Student: The target is a chemoreceptor zinc-binding domain-containing protein from unclassified Bacteroidota.

Target sequence: MNIDFYLAKHKHLMWKIRLKAFLIGLKDMEEKQVVSHHDCDLGKWLDNFAMNEYKNIEELKKLEKLHIKMHNVVADIVRVKNENNMEEACKLYKMMKAYSDNIIALLDIVDNKLKQIG

Starting binder: NKREFKIELLLDLVEDLIRISPGNKEKFKEVIDWLGENPDVFDIIILKRLLKRLKKFKKKYGMSEEEYEELKEFLKEMLKRKKKKKKKKKKKIN

Structure prediction before any mutation:
Amino acid sequence: MNIDFYLAKHKHLMWKIRLKAFLIGLKDMEEKQVVSHHDCDLGKWLDNFAMNEYKNIEELKKLEKLHIKMHNVVADIVRVKNENNMEEACKLYKMMKAYSDNIIALLDIVDNKLKQIG
Amino acid sequence: NKREFKIELLLDLVEDLIRISPGNKEKFKEVIDWLGENPDVFDIIILKRLLKRLKKFKKKYGMSEEEYEELKEFLKEMLKRKKKKKKKKKKKIN
Repeated sequence: MNIDFYLAKHKHLMWKIRLKAFLIGLKDMEEKQVVSHHDCDLGKWLDNFAMNEYKNIEELKKLEKLHIKMHNVVADIVRVKNENNMEEACKLYKMMKAYSDNIIALLDIVDNKLKQIG
Repeated sequence: NKREFKIELLLDLVEDLIRISPGNKEKFKEVIDWLGENPDVFDIIILKRLLKRLKKFKKKYGMSEEEYEELKEFLKEMLKRKKKKKKKKKKKIN
């Protein structure tokens, strides 16, 4: 397996930083710039290798579901902010924050489990 | 409300920047530089809230004592400068 869990967590956190800079007005962003869950490195690894090779790891199934939800909610946040609906953006941001915390925790659990398998 | 949400976003943004920086001098310097480059974003209220949260961030993300003290003193200096500028503006209005 070629995924770097440290780098995956870093990229995830960098996306959160970009989103927050957009929400506070420091940067512009368009919905189409939010990449599909299939196109990021974590998504490619989940789609092409991990779910087939490690299908007995329950945390990978949870991670895949949350990763999809995370990409979708980020795209929705960008769309509603550009529509000037800050009330909806706030609700979606709270959902995004919960998904993100769980994704980071699951990445740590999966990393440890894969290290034990060797 | 929109003001409280914006404050929450900014506090979370700084937390994430701190989260990625412990033990990495280059990234830690980038956090400090970013704070200094965006002084209009950080008002007195936000700086006070960051200072109150900083010890919790140190524990949660494994900041060294040196990193914690450097960031704490930088935030204190930003706050001091903000209070000084606020007093100057009140005198000009009067």

Tutor: All structures here are predicted, and every effect on binding is computed from those models rather than measured.

Student: What does W34F do in the binder's second helix?

Tutor: It ranks better than the starting design. Both tryptophan and phenylalanine rest against Leu26, in a loop of the target, so the contacts don't explain the gain. The smaller, wholly nonpolar ring may simply fit there more easily. This mutant becomes the reference, the design to beat.

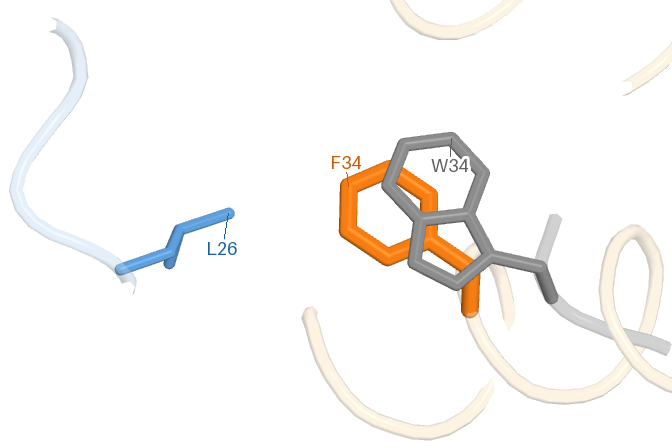
W34F beside target Leu26, with the old side chain in gray, the new one in orange and the target in blue. Here and below, any dashes link polar atoms that lie close in one sampled model; the text follows the consensus of the predictions, so the two can differ.

Student: How about E15I+R19H, in the first helix?

Tutor: The pair is predicted to diminish binding, so the reference stays. Neither Glu15 nor Ile15 keeps in contact with the target, and His19 meets target Leu13 as Arg19 did. Nearby, binder Asp16 loses its contact with that leucine. This could contribute, but I can't say which mutation is responsible.

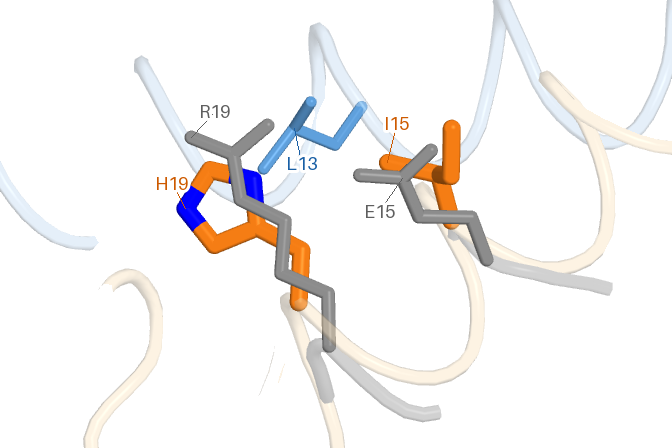
E15I+R19H, shown with target Leu13.

Student: And F5L, near the start of that helix?

Tutor: That mutant ranks worse and is dropped. Binder Phe5 lies across Met86, Cys90 and Tyr93 on a target helix, whereas leucine keeps only Cys90. Both side chains are hydrophobic, so the likely difference is size and shape: a broad, flat ring covers a patch that leucine cannot span.

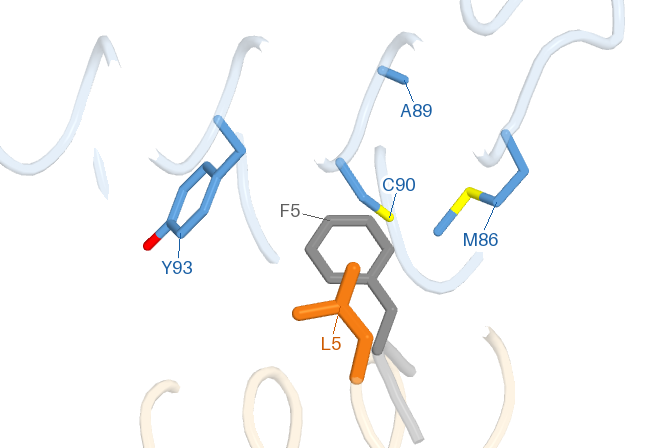
F5L with target Met86, Ala89, Cys90 and Tyr93.

Student: What happens with L17E, further along the same helix?

Tutor: It is predicted to bind far worse, and the binder can no longer be placed on the target with confidence. Binder Leu17 only grazes target Ile17, but a light contact can still be a poor place for a charge. Glutamate may be partly shut away from water there, or may disturb the binder's own packing. Leucine stays.

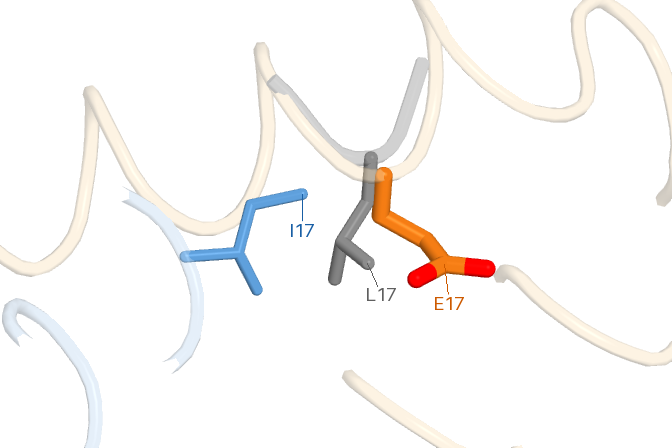
L17E next to target Ile17.

Student: What about L13I+I20K, both in the first helix?

Tutor: Together they are predicted to be deleterious, and neither is kept. Binder Leu13 nestles among target Ile17, Lys20, Ala21 and Ile24, while isoleucine reaches only Lys20 and Ala21. Binder Ile20 brushes target His10, Leu13, Met14 and Ile17, and its lysine replacement settles against Met14.

Binder Lys6 and Val41 pick up contacts, but binder Asp12 loses its salt bridge to target Lys97, and Arg19 leaves target Leu13. Isoleucine branches closer to the backbone and may fit less well, though the new lysine could equally be the cause.

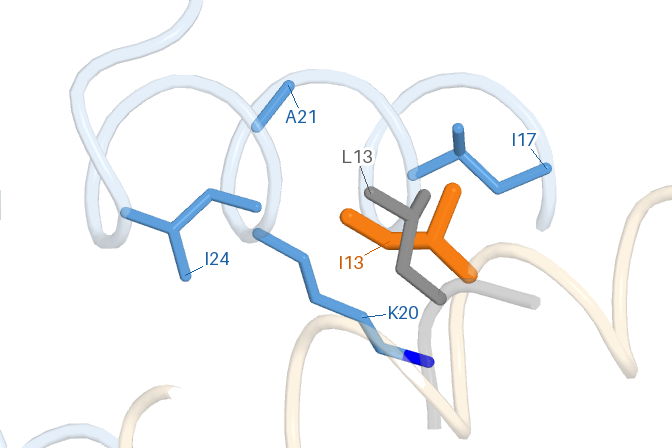
The L13I mutation with target Ile17, Lys20, Ala21 and Ile24.

Student: How does L10N fare, also in the first helix?

Tutor: It ranks below the reference and is set aside. Asparagine still touches target Ile24, as leucine did, and binder Val41 gains a contact with target Leu26. However, a polar amide is a poor partner for an isoleucine, and asparagine favors a helix less than leucine does. Either could account for the loss.

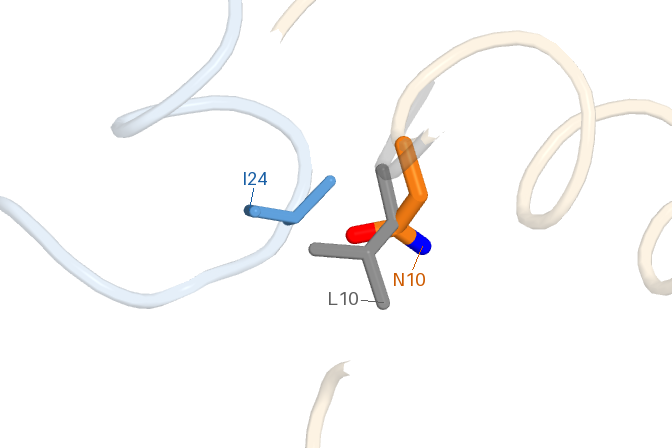
L10N beside target Ile24.

Student: And the combination L10N+L13F?

Tutor: Predicted binding falls sharply, with no reliable placement of the binder, so the reference stands. Since L10N alone costs less, Phe13 appears to add harm, at least in this combination. Binder Leu10 covers target Ile24, and Leu13 fits between Ile17, Lys20, Ala21 and Ile24. A rigid ring may be too bulky for that space.

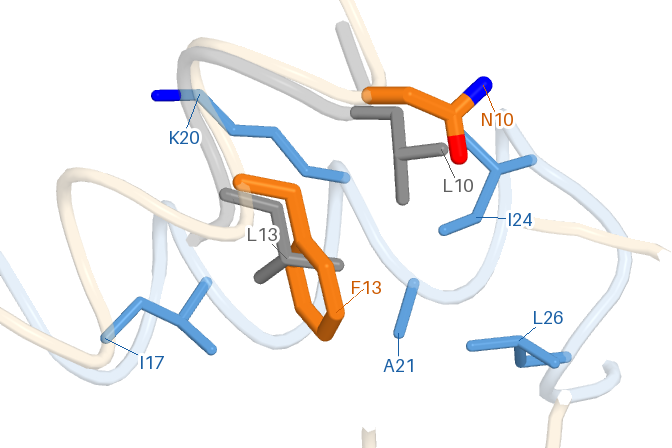
L10N+L13F with target Ile17, Lys20, Ala21, Ile24 and Leu26.

Student: What do E26K+R49T do, in the second and third helices?

Tutor: They are predicted to boost binding, and both enter the reference. Neither binder position makes lasting contact with the target, before or after, so the interface offers no direct explanation. An effect on the binder's own fold or charge distribution is possible, and neither mutation can be credited alone.

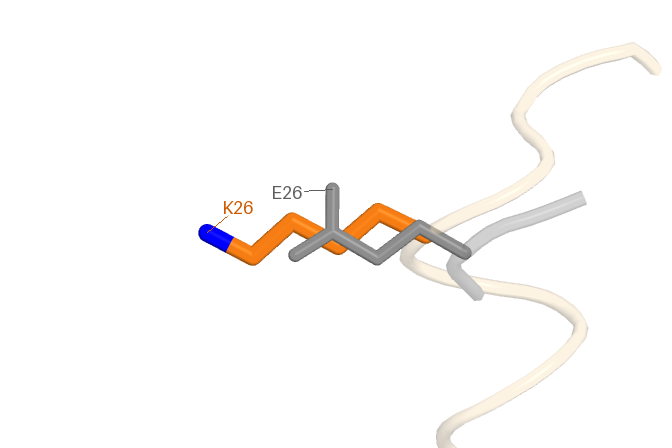
The E26K mutation, with no target residue close enough to be drawn.

Student: Back in the first helix, what about D12E?

Tutor: This mutant ranks better and takes over as the reference. Binder Asp12 lies against target Lys20 and forms a salt bridge with Lys97. Glutamate keeps both interactions, adding a salt bridge to Lys20 and a hydrogen bond to target Tyr93, although binder Ile20 loses touch with target His10. The extra methylene probably lets the same negative charge reach its partners more comfortably.

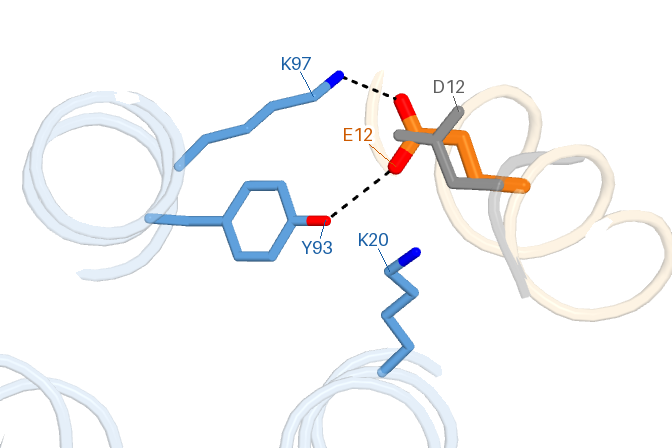
D12E among target Lys20, Tyr93 and Lys97.

Student: And E12K at the same position?

Tutor: That is predicted to be strongly deleterious, so Glu12 stays. Lysine still rests against target Lys20, but the salt bridges to Lys20 and Lys97 vanish, along with the hydrogen bond to Tyr93. A positive charge now faces two target lysines, which suggests that length helps here only when the charge is complementary.

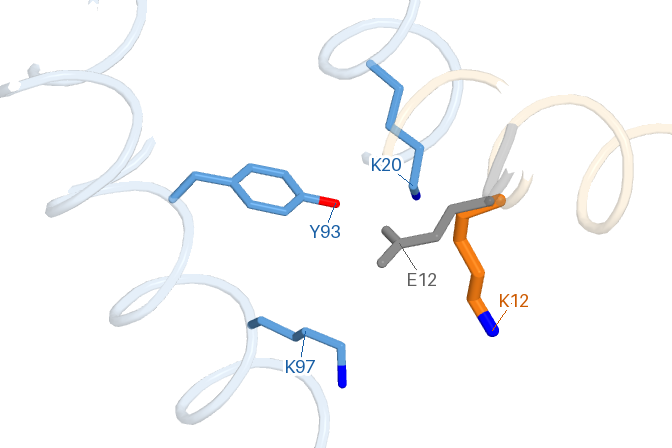
E12K with target Lys20, Tyr93 and Lys97.

Student: What does E8Q do, one helical turn earlier?

Tutor: It is predicted to be neutral and isn't carried forward. Binder Glu8 has no persistent target contact in the reference, and glutamine just brushes target Lys97. In this design, the charge at position 8 seems to matter little.

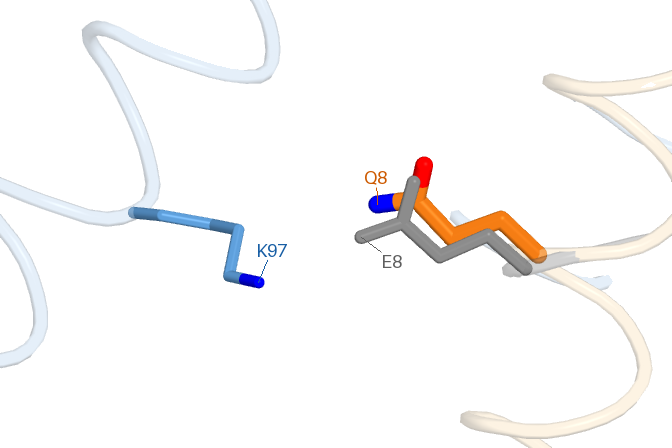
E8Q near target Lys97.

Student: How does F34K compare, in the second helix?

Tutor: It ranks far worse, and phenylalanine is retained. Lysine still touches target Leu26, but the surrounding contacts shift. Binder Leu35 meets target Leu26 and binder Ile20 meets target Ile17, while binder Leu13 loses target Ala21 and binder Leu17 loses target Ile17. Both aromatic residues do better here, so a hydrophobic ring may help hold the binder's helices in position as well as cover the target leucine.

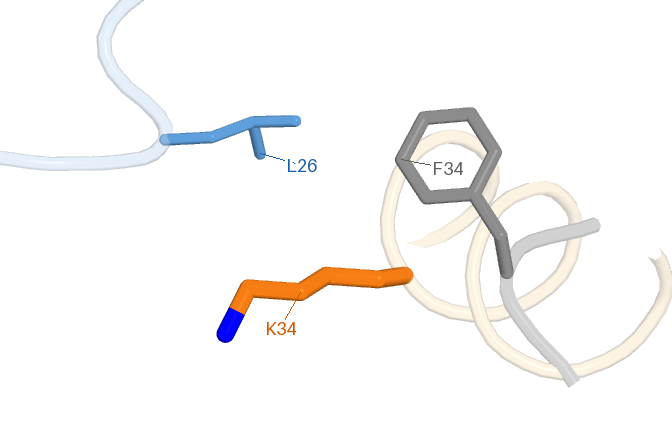
F34K beside target Leu26, with the old binder laid onto the new pose.

Student: What about E12R+D16K, a turn apart in the first helix?

Tutor: This mutant is predicted to bind much worse, and no trustworthy arrangement of the complex emerges. In the reference, Glu12 pairs with target Lys20 and Lys97 and hydrogen-bonds to Tyr93. Asp16 also pairs with Lys20, while lying against target Leu13 and Ile17. Reversing both charges probably turns attraction into repulsion. That agrees with E12K, though the separate cost of D16K is unknown. Both acids stay.

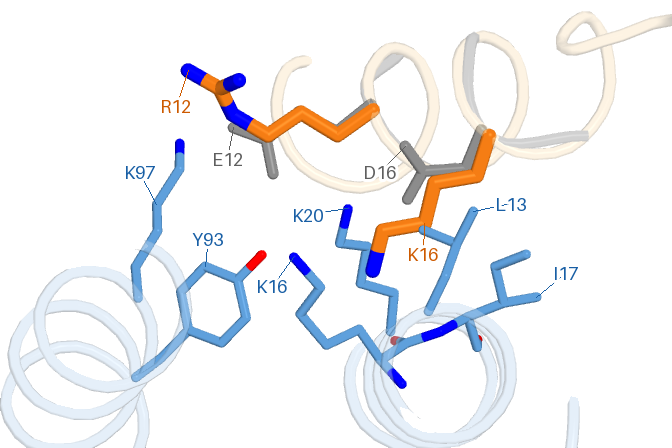
E12R+D16K laid onto the reference pose, with target Leu13, Lys16, Ile17, Lys20, Tyr93 and Lys97.

Student: And L9V, in the same helix?

Tutor: It is predicted to be beneficial and becomes the reference. Binder Leu9 contacts target Leu23, Ile24 and Tyr93; valine keeps Ile24 and Tyr93 but trades Leu23 for Lys20. Binder Phe5 now reaches target Leu23 and Ala89, and binder Glu8 forms a salt bridge with target Lys97, although Glu12 loses its bridge to Lys20. The shorter side chain may let the helix settle so that the neighboring ring packs more fully.

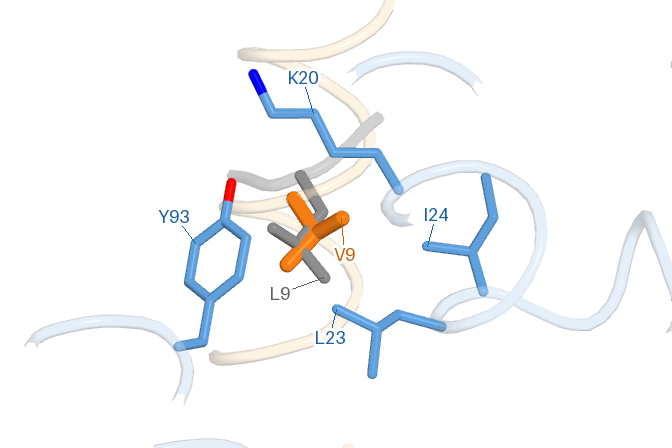
L9V with target Lys20, Leu23, Ile24 and Tyr93.

Student: What comes of K2E+K55P, in the first and third helices?

Tutor: The pair ranks about level with the reference and isn't adopted. Binder position 2 touches target Met86 as either lysine or glutamate, perhaps through the carbon stretch they share. Position 55 has no regular target contact with either residue. Proline usually disrupts helices, so an unchanged ranking is no assurance that the fold is unharmed.

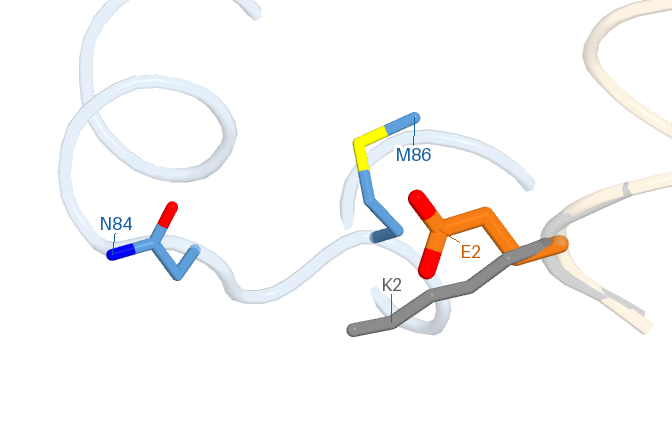
The K2E mutation with target Asn84 and Met86.

Student: How do F5N+L10A fare in the first helix?

Tutor: They are predicted to diminish binding greatly, leaving the binder's position uncertain, and are discarded. In the reference, Phe5 spreads over target Leu23, Met86, Ala89, Cys90 and Tyr93, and Leu10 covers Ile24. A small polar residue and a methyl group presumably leave much of that surface bare. Their shares can't be separated, but the result fits the losses from F5L and L10N.

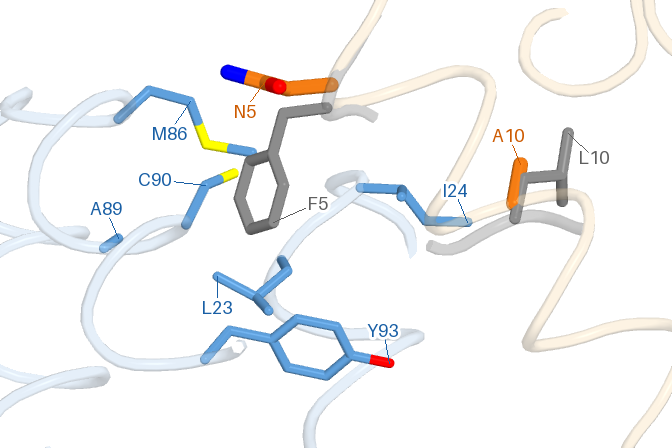
F5N+L10A with target Leu23, Ile24, Met86, Ala89, Cys90 and Tyr93.

Student: Which design is best overall?

Tutor: The one carrying L9V+D12E+E26K+W34F+R49T. It ranks far better than the start, and its interface is predicted with confidence.

Final binder: NKREFKIEVLLELVEDLIRISPGNKKKFKEVIDFLGENPDVFDIIILKTLLKRLKKFKKKYGMSEEEYEELKEFLKEMLKRKKKKKKKKKKKIN

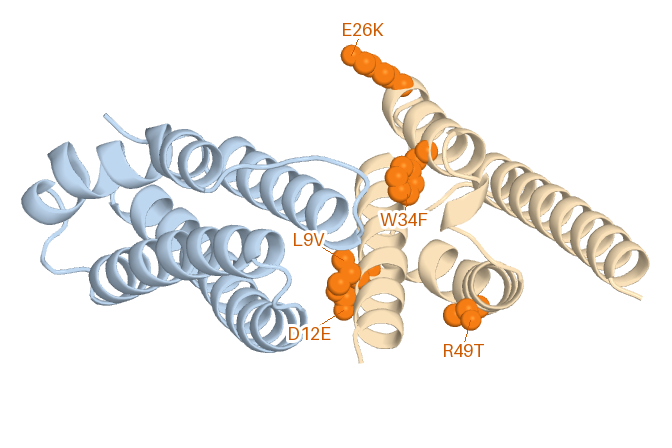
The final complex, with the target in pale blue, the binder in pale orange and the side chains that differ from the start as orange spheres.

Student: So what does this target want from a binder?

Tutor: The predictions favor a helix with a well-fitted hydrophobic face and acidic residues alongside. On that face, they favor a broad ring at binder position 5, over the target patch around Met86, Cys90 and Tyr93, with a compact valine at 9. Leucine suits position 10 against target Ile24, position 17 against target Ile17, and apparently position 13, though that was only changed in pairs. From the second helix, Phe34 is the preferred cover for target Leu26.

Target Lys20 and Lys97 call for negative charge. Glutamate is favored over aspartate at binder position 12, where it also hydrogen-bonds to Tyr93. Asp16 pairs with Lys20, and Glu8 reaches Lys97 in the final design.

The models argue against positive charge facing those lysines, glutamate at 17, lysine at 34, smaller or polar residues at 5 and 10, and probably extra bulk at 13.